The target is a urease accessory UreF family protein from Verrucomicrobium.

Target sequence: MIARFPQPSTSRSSAADPDGKLALHSAETRAEHEENLSWVRWMFQSVRAQCEAILFLTHGEAGRHTMITDWGAFLEQPWKAYIAPCLLEAWRAADAGDLDALLTVDARLGQHLSPEHLSRSLFAGELLLKSTRGAKYQGVLGHLRQRIEEEAREVHLTTVWAAVSVVFQLPVADVVGEYLREEWMTSTGRHAHHADPQGLLSFAATAHRTLRDAGFHDLQIWSSP

Starting minibinder sequence: MKISPREILDIFKEHGLYDDLIFSAYDYFGSDDPPTDDEILEKFPDFFEDFDEVLDKYEKRQK

Structure prediction before any mutation:
């Protein structure tokens, strides 16, 4: 069996009838969400491993950064200041199928990034986009891929992630939480921990707070787009 | 410049990135036995090709 890029689960459970709607909706929606989340987590882990390998191959030991960033400082800058706002704007544009708005926020994010962060963001974005090569019908993701090819353009990880998240129908809290985890790990360097060993980091709680501060209602936070 | 898929895999092993990638593949594909290097190289041909392309672009950008 091959390691083809996984296809997103469709939201089409063909038994869309009202008779068993409550129980069926609850169980099937949760199972579908967990399957889609597993696929995108695998893609993120793969992209991160590849980015670390690229940095090692090009810079050797000098490519390692030992930036110790406390959690509170990271949340203030860069998370609250520009990463989270740009992510949410990109997600809303992708959810609306508005490719021009998506590319506009992509360009704005690039203006905030340091030169090193810029390089990581673009290469991670390309790796994530290539990981979606096996998907045939991608809505906004397919339109993004076509525009990038036509314009010979680079895009940031945030932009590709927003498009992937919409296609995989991730609840917006997972969109934010998974990206928050990735940006934290990128900002603090190269520790690939299997778990938070002290349980001090609460990516899910921080994602929820980020969404509330941006005006999302609780029902929006975990609803499918 | 191209780097071979086996060289890429060896770098993943050296830097502790191998287990995260392979563990995810095990969970996804349901295998009980760890794959051999040759099985990994056969299962993920697009991964290594994509990696080499992006590495080349990154090296060119650093100039």
């Amino acid at each position: 069996m091959i390691a083809r890029f996984p296809q997103p689960s469709t939201s089409r459970s063909s038994a869309a009838d009202p008779d068993g709607k409550l129980a069926l909706h609850s169980a099937e929606t949760r199972a579908e969400h967990e399957e889609n989340l597993s696929w995108v987590r695998w893609m993120f882990q793969s992209v991160r491993a590849q980015c670390e390998a690229i940095l090692f191959l090009t810079h050797g030991e000098a490519g390692r950064h030992t930036m110790i960033t406390d959690w509170g400082a990271f949340l203030e800058q860069p998370w609250k200041a520009y990463i989270a706002p740009c992510l949410l704007e990109a997600w809303r544009a992708a959810d609306a199928g508005d490719l021009d708005a998506l590319l506009t926020v992509d360009a704005r994010l690039g203006q905030h990034l340091s030169p090193e962060h810029l390089s990581r963001s673009l290469f991670a974005g390309e790796l994530l986009l290539k990981s979606t090569r096996g998907a045939k019908y991608q809505g906004v993701l397919g339109h993004l891929r076509q525009r990038i090819e036509e314009e010979a353009r680079e895009v940031h990880l945030t932009t590709v992630w927003a498009a992937v998240s919409v296609v995989f129908q991730l609840p917006v809290a997972d969109v934010v939480g998974e990206y928050l985890r990735e940006e934290w790990m990128t900002s603090t360097g190269r520790h690939a921990h299997h778990a938070d060993p002290q349980g001090l980091l609460s990516f899910a709680a921080t994602a929820h707070r980020t969404l509330r501060d941006a005006g999302f209602h609780d029902l929006q936070i975990w609803s499918s787009p | 410049m191209k780097i071979s898929p086996r060289e890429i895999l060896d770098i993943f092993k050296e830097h502790g990135l191998y287990d995260d990638l392979i563990f995810s593949a095990y969970d996804y594909f349901g295998s009980d036995d760890p794959p051999t290097d040759d099985e990994i190289l056969e299962k993920f041909p697009d991964f290594f090709e994509d990696f080499d392309e992006v590495l080349d672009k990154y090296e060119k950008r650093q100039k």

All structures and effects on binding described here come from computation rather than measurement.

What happens when Tyr58→Leu puts a smaller side chain in the binder's fourth helix?

Prediction: The variant ranks lower than the starting design, which remains the incumbent. Tyr58 lies against target Ile54, Thr58, His59 and Phe123 and hydrogen-bonds to His59. The leucine variant cannot be placed reliably, but losing both the broad ring and its hydroxyl is a plausible cause.

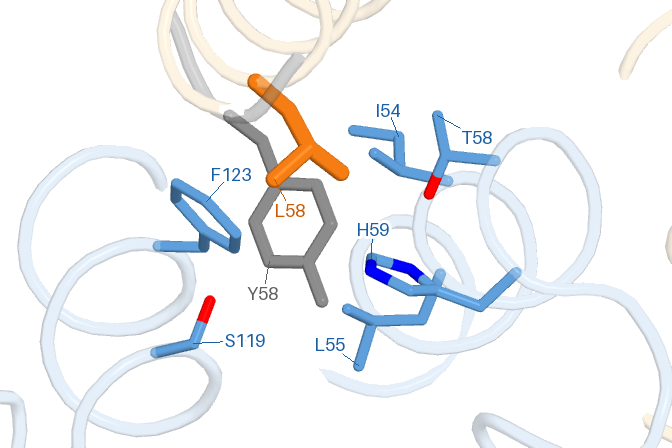
Tyr58→Leu, with the old side chain in gray, the new one in orange, and target residues including Ile54, His59 and Phe123 in blue. Each close-up shows one of several predicted models, with close polar atoms joined by dashes; the text follows the consensus of the predictions, so the two can differ.

How does Ser24→Lys, in the second helix, fare?

Prediction: It ranks about level, so serine stays. Ser24 touches target Trp42, and lysine reaches Trp39 as well. Elsewhere, binder Asp46 trades its salt bridge with target Arg133 for contact with Met1, so gains and losses may cancel.

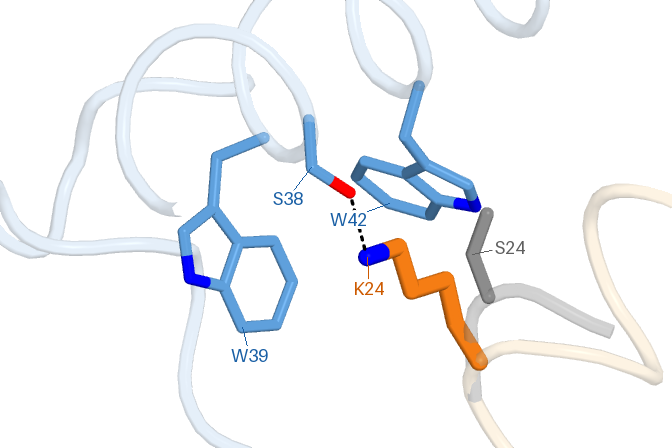
Ser24→Lys beside target Ser38, Trp39 and Trp42, with the old binder overlaid on the new pose.

What does a positive charge do, with Tyr58→Arg?

Prediction: This mutation is predicted to weaken binding. With no trustworthy pose, its contacts are unknown. Neither leucine's hydrophobicity nor arginine's length and hydrogen bonding replaces tyrosine, which suggests that this site prefers an aromatic ring.

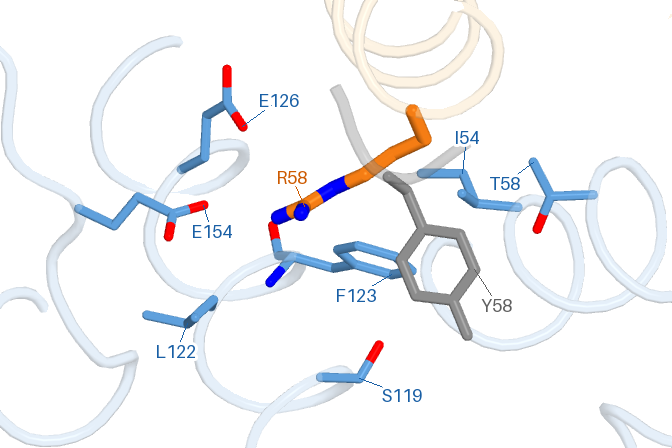
Tyr58→Arg among target residues including Ile54, Phe123, Glu126 and Glu154.

Suppose the first helix carries Ile11→Trp: what follows?

Prediction: The design ranks lower. Ile11 rests on target Leu57, a natural pairing of aliphatic side chains. Tryptophan may be too bulky here, although the modelled complex is too uncertain to show that.

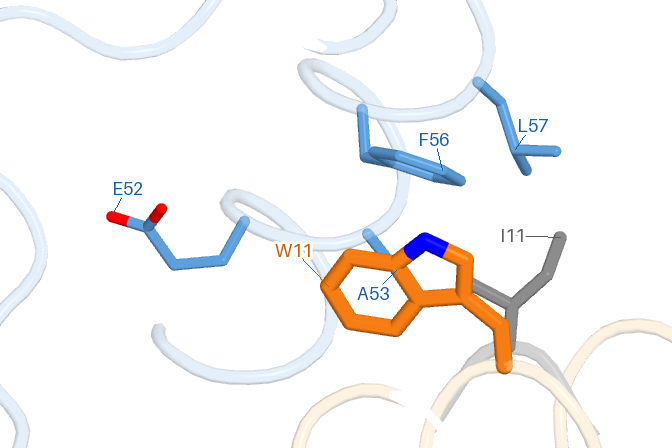
Ile11→Trp near target Glu52, Ala53, Phe56 and Leu57, with the variant overlaid on the earlier pose.

What comes of the pair Leu17→Met/Glu59→Asp?

Prediction: The ranking is essentially unchanged, and neither mutation is kept. In a binder loop, Leu17 touches target Ala49, Glu52 and Ala53, whereas methionine retains only Ala49. Either acid at binder position 59 merely grazes target Thr58. Binder Asp46 also loses its bridge to target Arg133, so the contacts do not explain why the ranking holds.

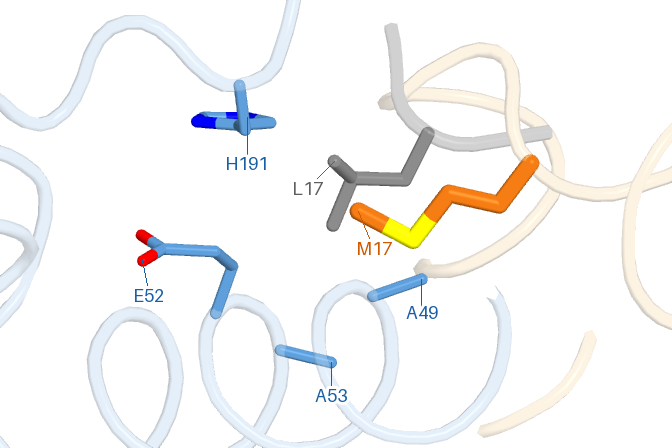
Leu17→Met beside target Ala49, Glu52, Ala53 and His191.

Where does exchanging two rings, Tyr28→Phe/Phe44→His, leave the design?

Prediction: It ranks far higher and becomes the incumbent. Tyr28 contacts target Pro6 and Trp39, while phenylalanine settles against Ser38 and Trp42. The loop residue Phe44 touches target Ala3, while histidine only brushes Ala3 and Arg4.

Elsewhere, binder Asp20 gains contact with target Gln45 and a hydrogen bond between its backbone and that of target Ser46, and binder Ile22 meets target Phe5. Dropping the hydroxyl may help the second helix sit against the target's tryptophans, but the mutations arrive together, so neither can take the credit alone.

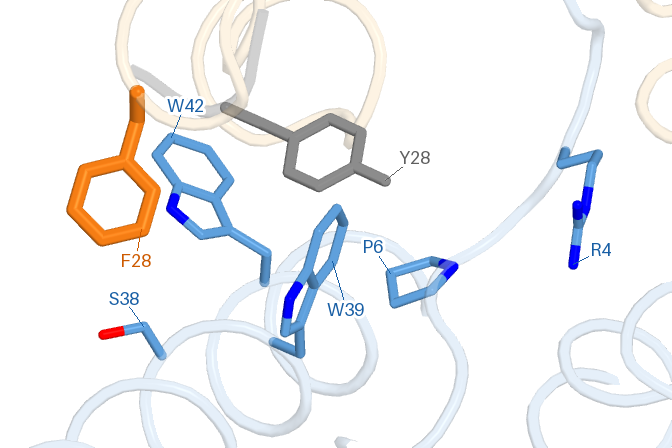
Tyr28→Phe among target residues including Pro6, Ser38, Trp39 and Trp42.

What is the effect of His15→Arg/Phe51→Thr on this new incumbent?

Prediction: The pair is predicted to weaken binding greatly and is dropped. Arg15 keeps histidine's contact with target Phe56 and adds a salt bridge to Glu61, though it also approaches the target's positive Arg64 and Arg190. Phe51, in the fourth helix, covers target Gln50, Ala53, Ile54 and Leu57. Threonine hydrogen-bonds to Gln50 but packs only against Ile54. The recent gains at binder Asp20 and Ile22 disappear too. Either charge repulsion or lost hydrophobic packing could be responsible.

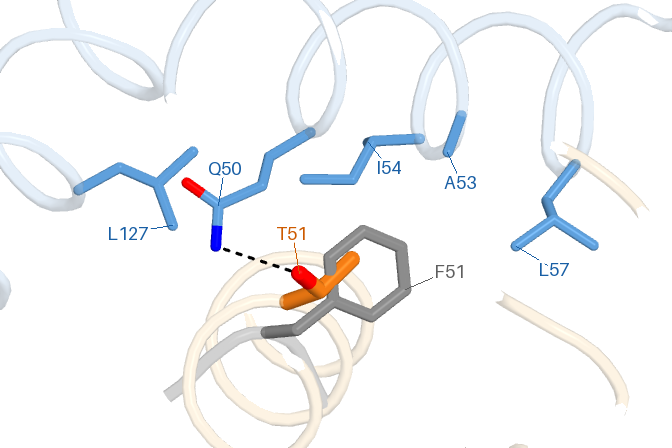
Phe51→Thr facing target Gln50, Ala53, Ile54, Leu57 and Leu127.

And His15→Arg by itself?

Prediction: This variant ranks higher and takes over as incumbent. From the first helix, arginine still lies against target Phe56 and bridges to Glu61, its long, charged side chain apparently suiting both. Binder Ile22 gains a backbone hydrogen bond to target Ser46, and binder Ser24 contacts target Trp42. The result points to Phe51→Thr as the damaging half of the previous pair.

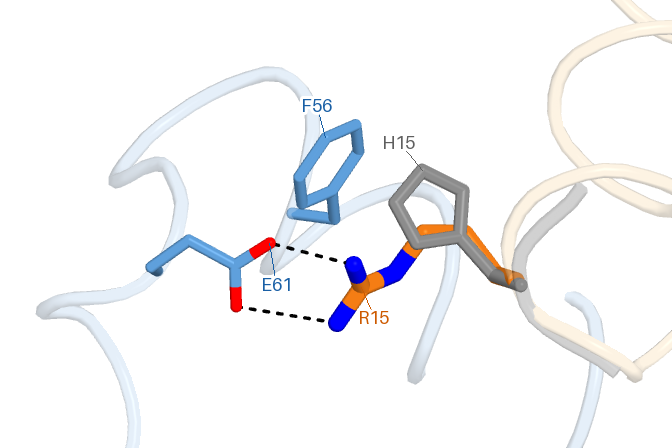
His15→Arg beside target Phe56 and Glu61.

How does Asp27→His/Phe51→Thr compare?

Prediction: It ranks far lower. Neither residue at binder position 27 holds a lasting target contact. Thr51 again hydrogen-bonds to target Gln50 and touches Ile54 while giving up Ala53 and Leu57. The binder shifts, with its Arg15 gaining a bridge to target Glu52 and its Leu17, Asp20 and Ile22 losing contacts. A hydrogen bond seems a poor exchange for the ring's nonpolar coverage.

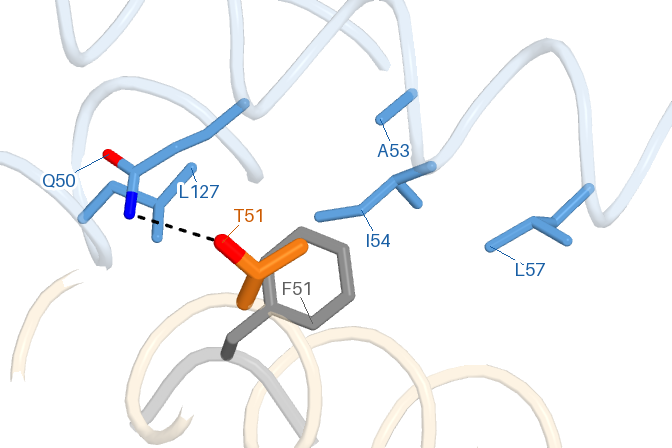
Phe51→Thr with target Gln50, Ala53, Ile54, Leu57 and Leu127.

What does Asp27→His do alone?

Prediction: Binding is predicted to weaken, though less than with Thr51 alongside. This second-helix position still has no consistent target partner. Yet the salt bridges from binder Asp20 to target Arg190 and from binder Asp46 to target Arg133 vanish, and binder Ile22 leaves target Trp39. The effect may be indirect, since local contacts do not explain it.

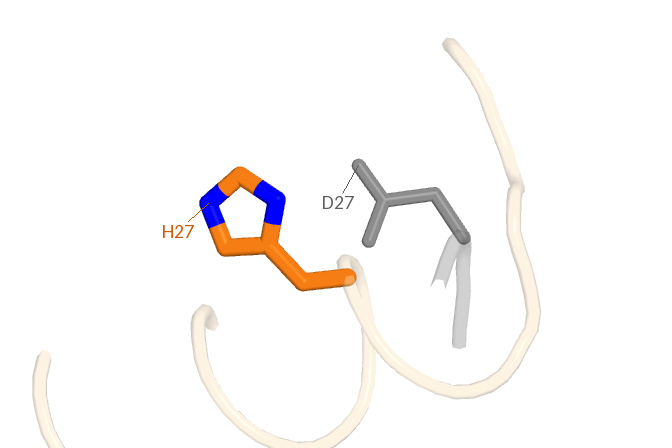
Asp27→His, with no target residue near enough to be drawn.

Which way does Arg15→Glu/Ser24→Thr move the ranking?

Prediction: The variant ranks lower than the incumbent. Glu15 keeps target Phe56 and replaces the Glu61 bridge with one to Arg64, adding a backbone hydrogen bond to Arg190. Thr24 only skims target Trp42, where serine makes firmer contact. Binder Asp20 loses its links to target Gln45 and Arg190, and binder Ile22 loses target Trp39. Either charge at position 15 can find a partner, and the cost cannot be assigned to one mutation.

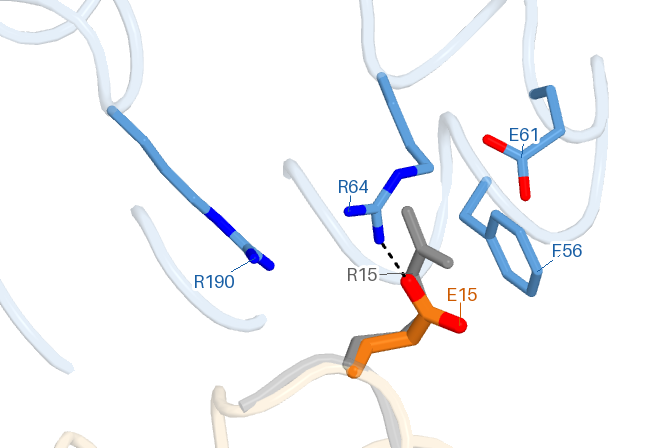
Arg15→Glu among target Phe56, Glu61, Arg64 and Arg190.

What about Asp27→His/Phe29→Tyr, both in the second helix?

Prediction: Together they are predicted to weaken binding sharply. His27 again finds no steady partner. Phe29 sits against target Ser38 and Trp39. Tyrosine keeps Trp39 but turns to target Met1, touching it and hydrogen-bonding to its backbone. Binder Ile22 exchanges target Trp39 and Ser46 for Ile2. The drop exceeds that of Asp27→His alone, suggesting that the added hydroxyl draws this helix into a less favorable position.

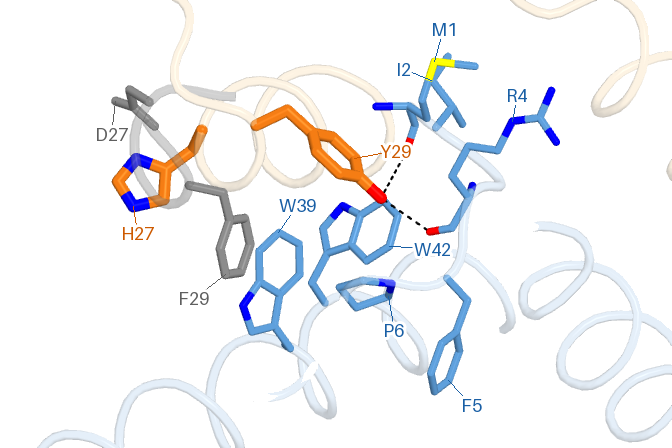
Phe29→Tyr and Asp27→His, with target residues including Met1, Ile2, Trp39 and Trp42.

How does the fourth helix respond to Val54→Phe?

Prediction: The design ranks much lower. Valine nestles among target Ile54, Phe123, Glu126, Leu127 and Lys130, and phenylalanine keeps all but Ile54. Farther away, binder Asp20 and Ile22 lose backbone hydrogen bonds, and binder Ser24 leaves target Trp42. The ring is probably too large for this hollow and disturbs the fit elsewhere.

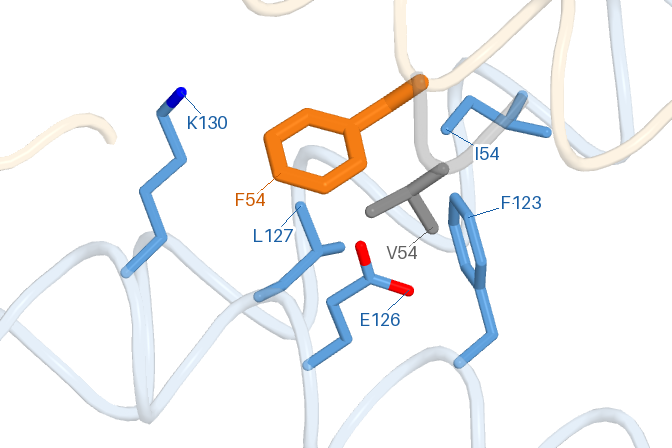
Val54→Phe among target Ile54, Phe123, Glu126, Leu127 and Lys130.

What if the loop takes an acid, through Leu17→Asp?

Prediction: The mutation is predicted to weaken binding substantially. In the incumbent, leucine touches target Ala49, Glu52, Ala53 and Arg190, while aspartate reaches only Ala49. Nearby, binder Arg15 moves from target Phe56 and Glu61 to Glu52 and Ala53. A short carboxylate likely suits neither the nonpolar alanines nor the negative Glu52.

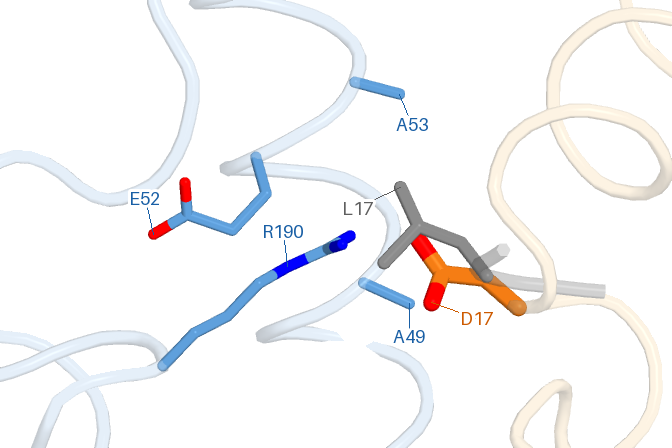
Leu17→Asp beside target Ala49, Glu52, Ala53 and Arg190.

Where does Ile8→Leu/Asp27→His land?

Prediction: It ranks lower, and the incumbent stands. In the first helix, Ile8 has no persistent target contact and leucine just grazes target Leu57, while position 27 stays unengaged. Binder Asp20 swaps its links to target Gln45 and Arg190 for a bridge to Arg48, and binder Ile22 loses target Trp39. The outcome resembles Asp27→His alone, so leucine offers no evident rescue.

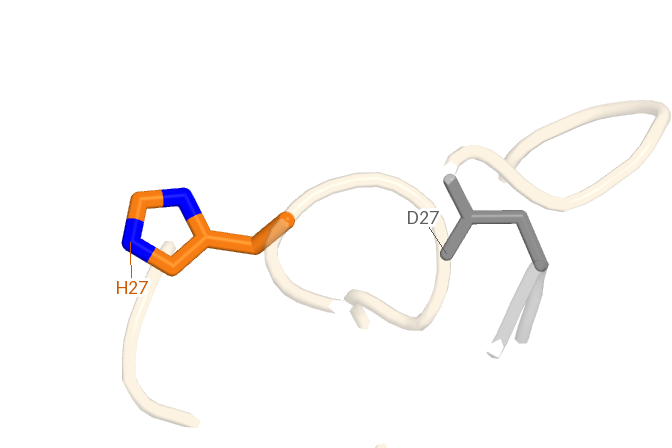
Asp27→His, with the old binder overlaid on the new pose and no target residue close enough to draw.

The best design overall carries His15→Arg/Tyr28→Phe/Phe44→His. It ranks far higher than the start, and its interface is predicted with confidence.

Final sequence: MKISPREILDIFKERGLYDDLIFSAYDFFGSDDPPTDDEILEKHPDFFEDFDEVLDKYEKRQK

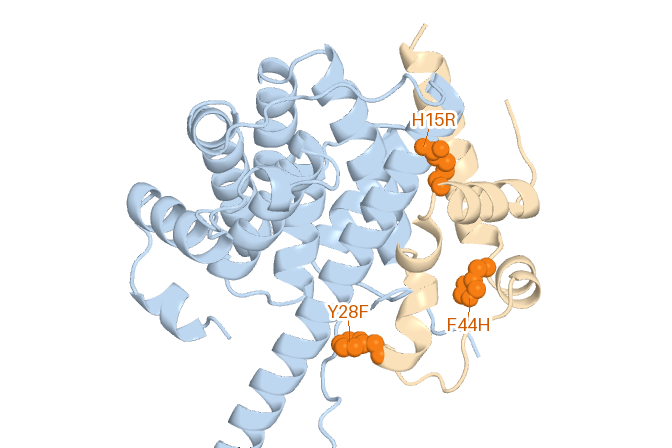
The whole final complex, with the target in pale blue, the binder in pale orange and the side chains that differ from the start as orange spheres.

What, then, does this target want from a binder? The predictions favor a fourth helix with aromatic Phe51 and Tyr58 flanking a compact Val54, covering target Ile54, Leu57 and Phe123. Salt bridges to target Glu126, Lys130, Arg133 and Glu154 border this patch, though no mutation tests them directly. The predictions also favor arginine at binder position 15, reaching target Phe56 and Glu61, and a nonpolar leucine or methionine at 17. Near target Ser38, Trp39 and Trp42, they favor binder Phe28 and Phe29, with Phe28 supported only in combination with His44.

They disfavor extra bulk at binder positions 11 and 54, leucine or arginine at 58, threonine at 51, aspartate at 17 and probably tyrosine at 29. They also prefer aspartate to histidine at 27, so even a position without steady target contact can matter to predicted binding.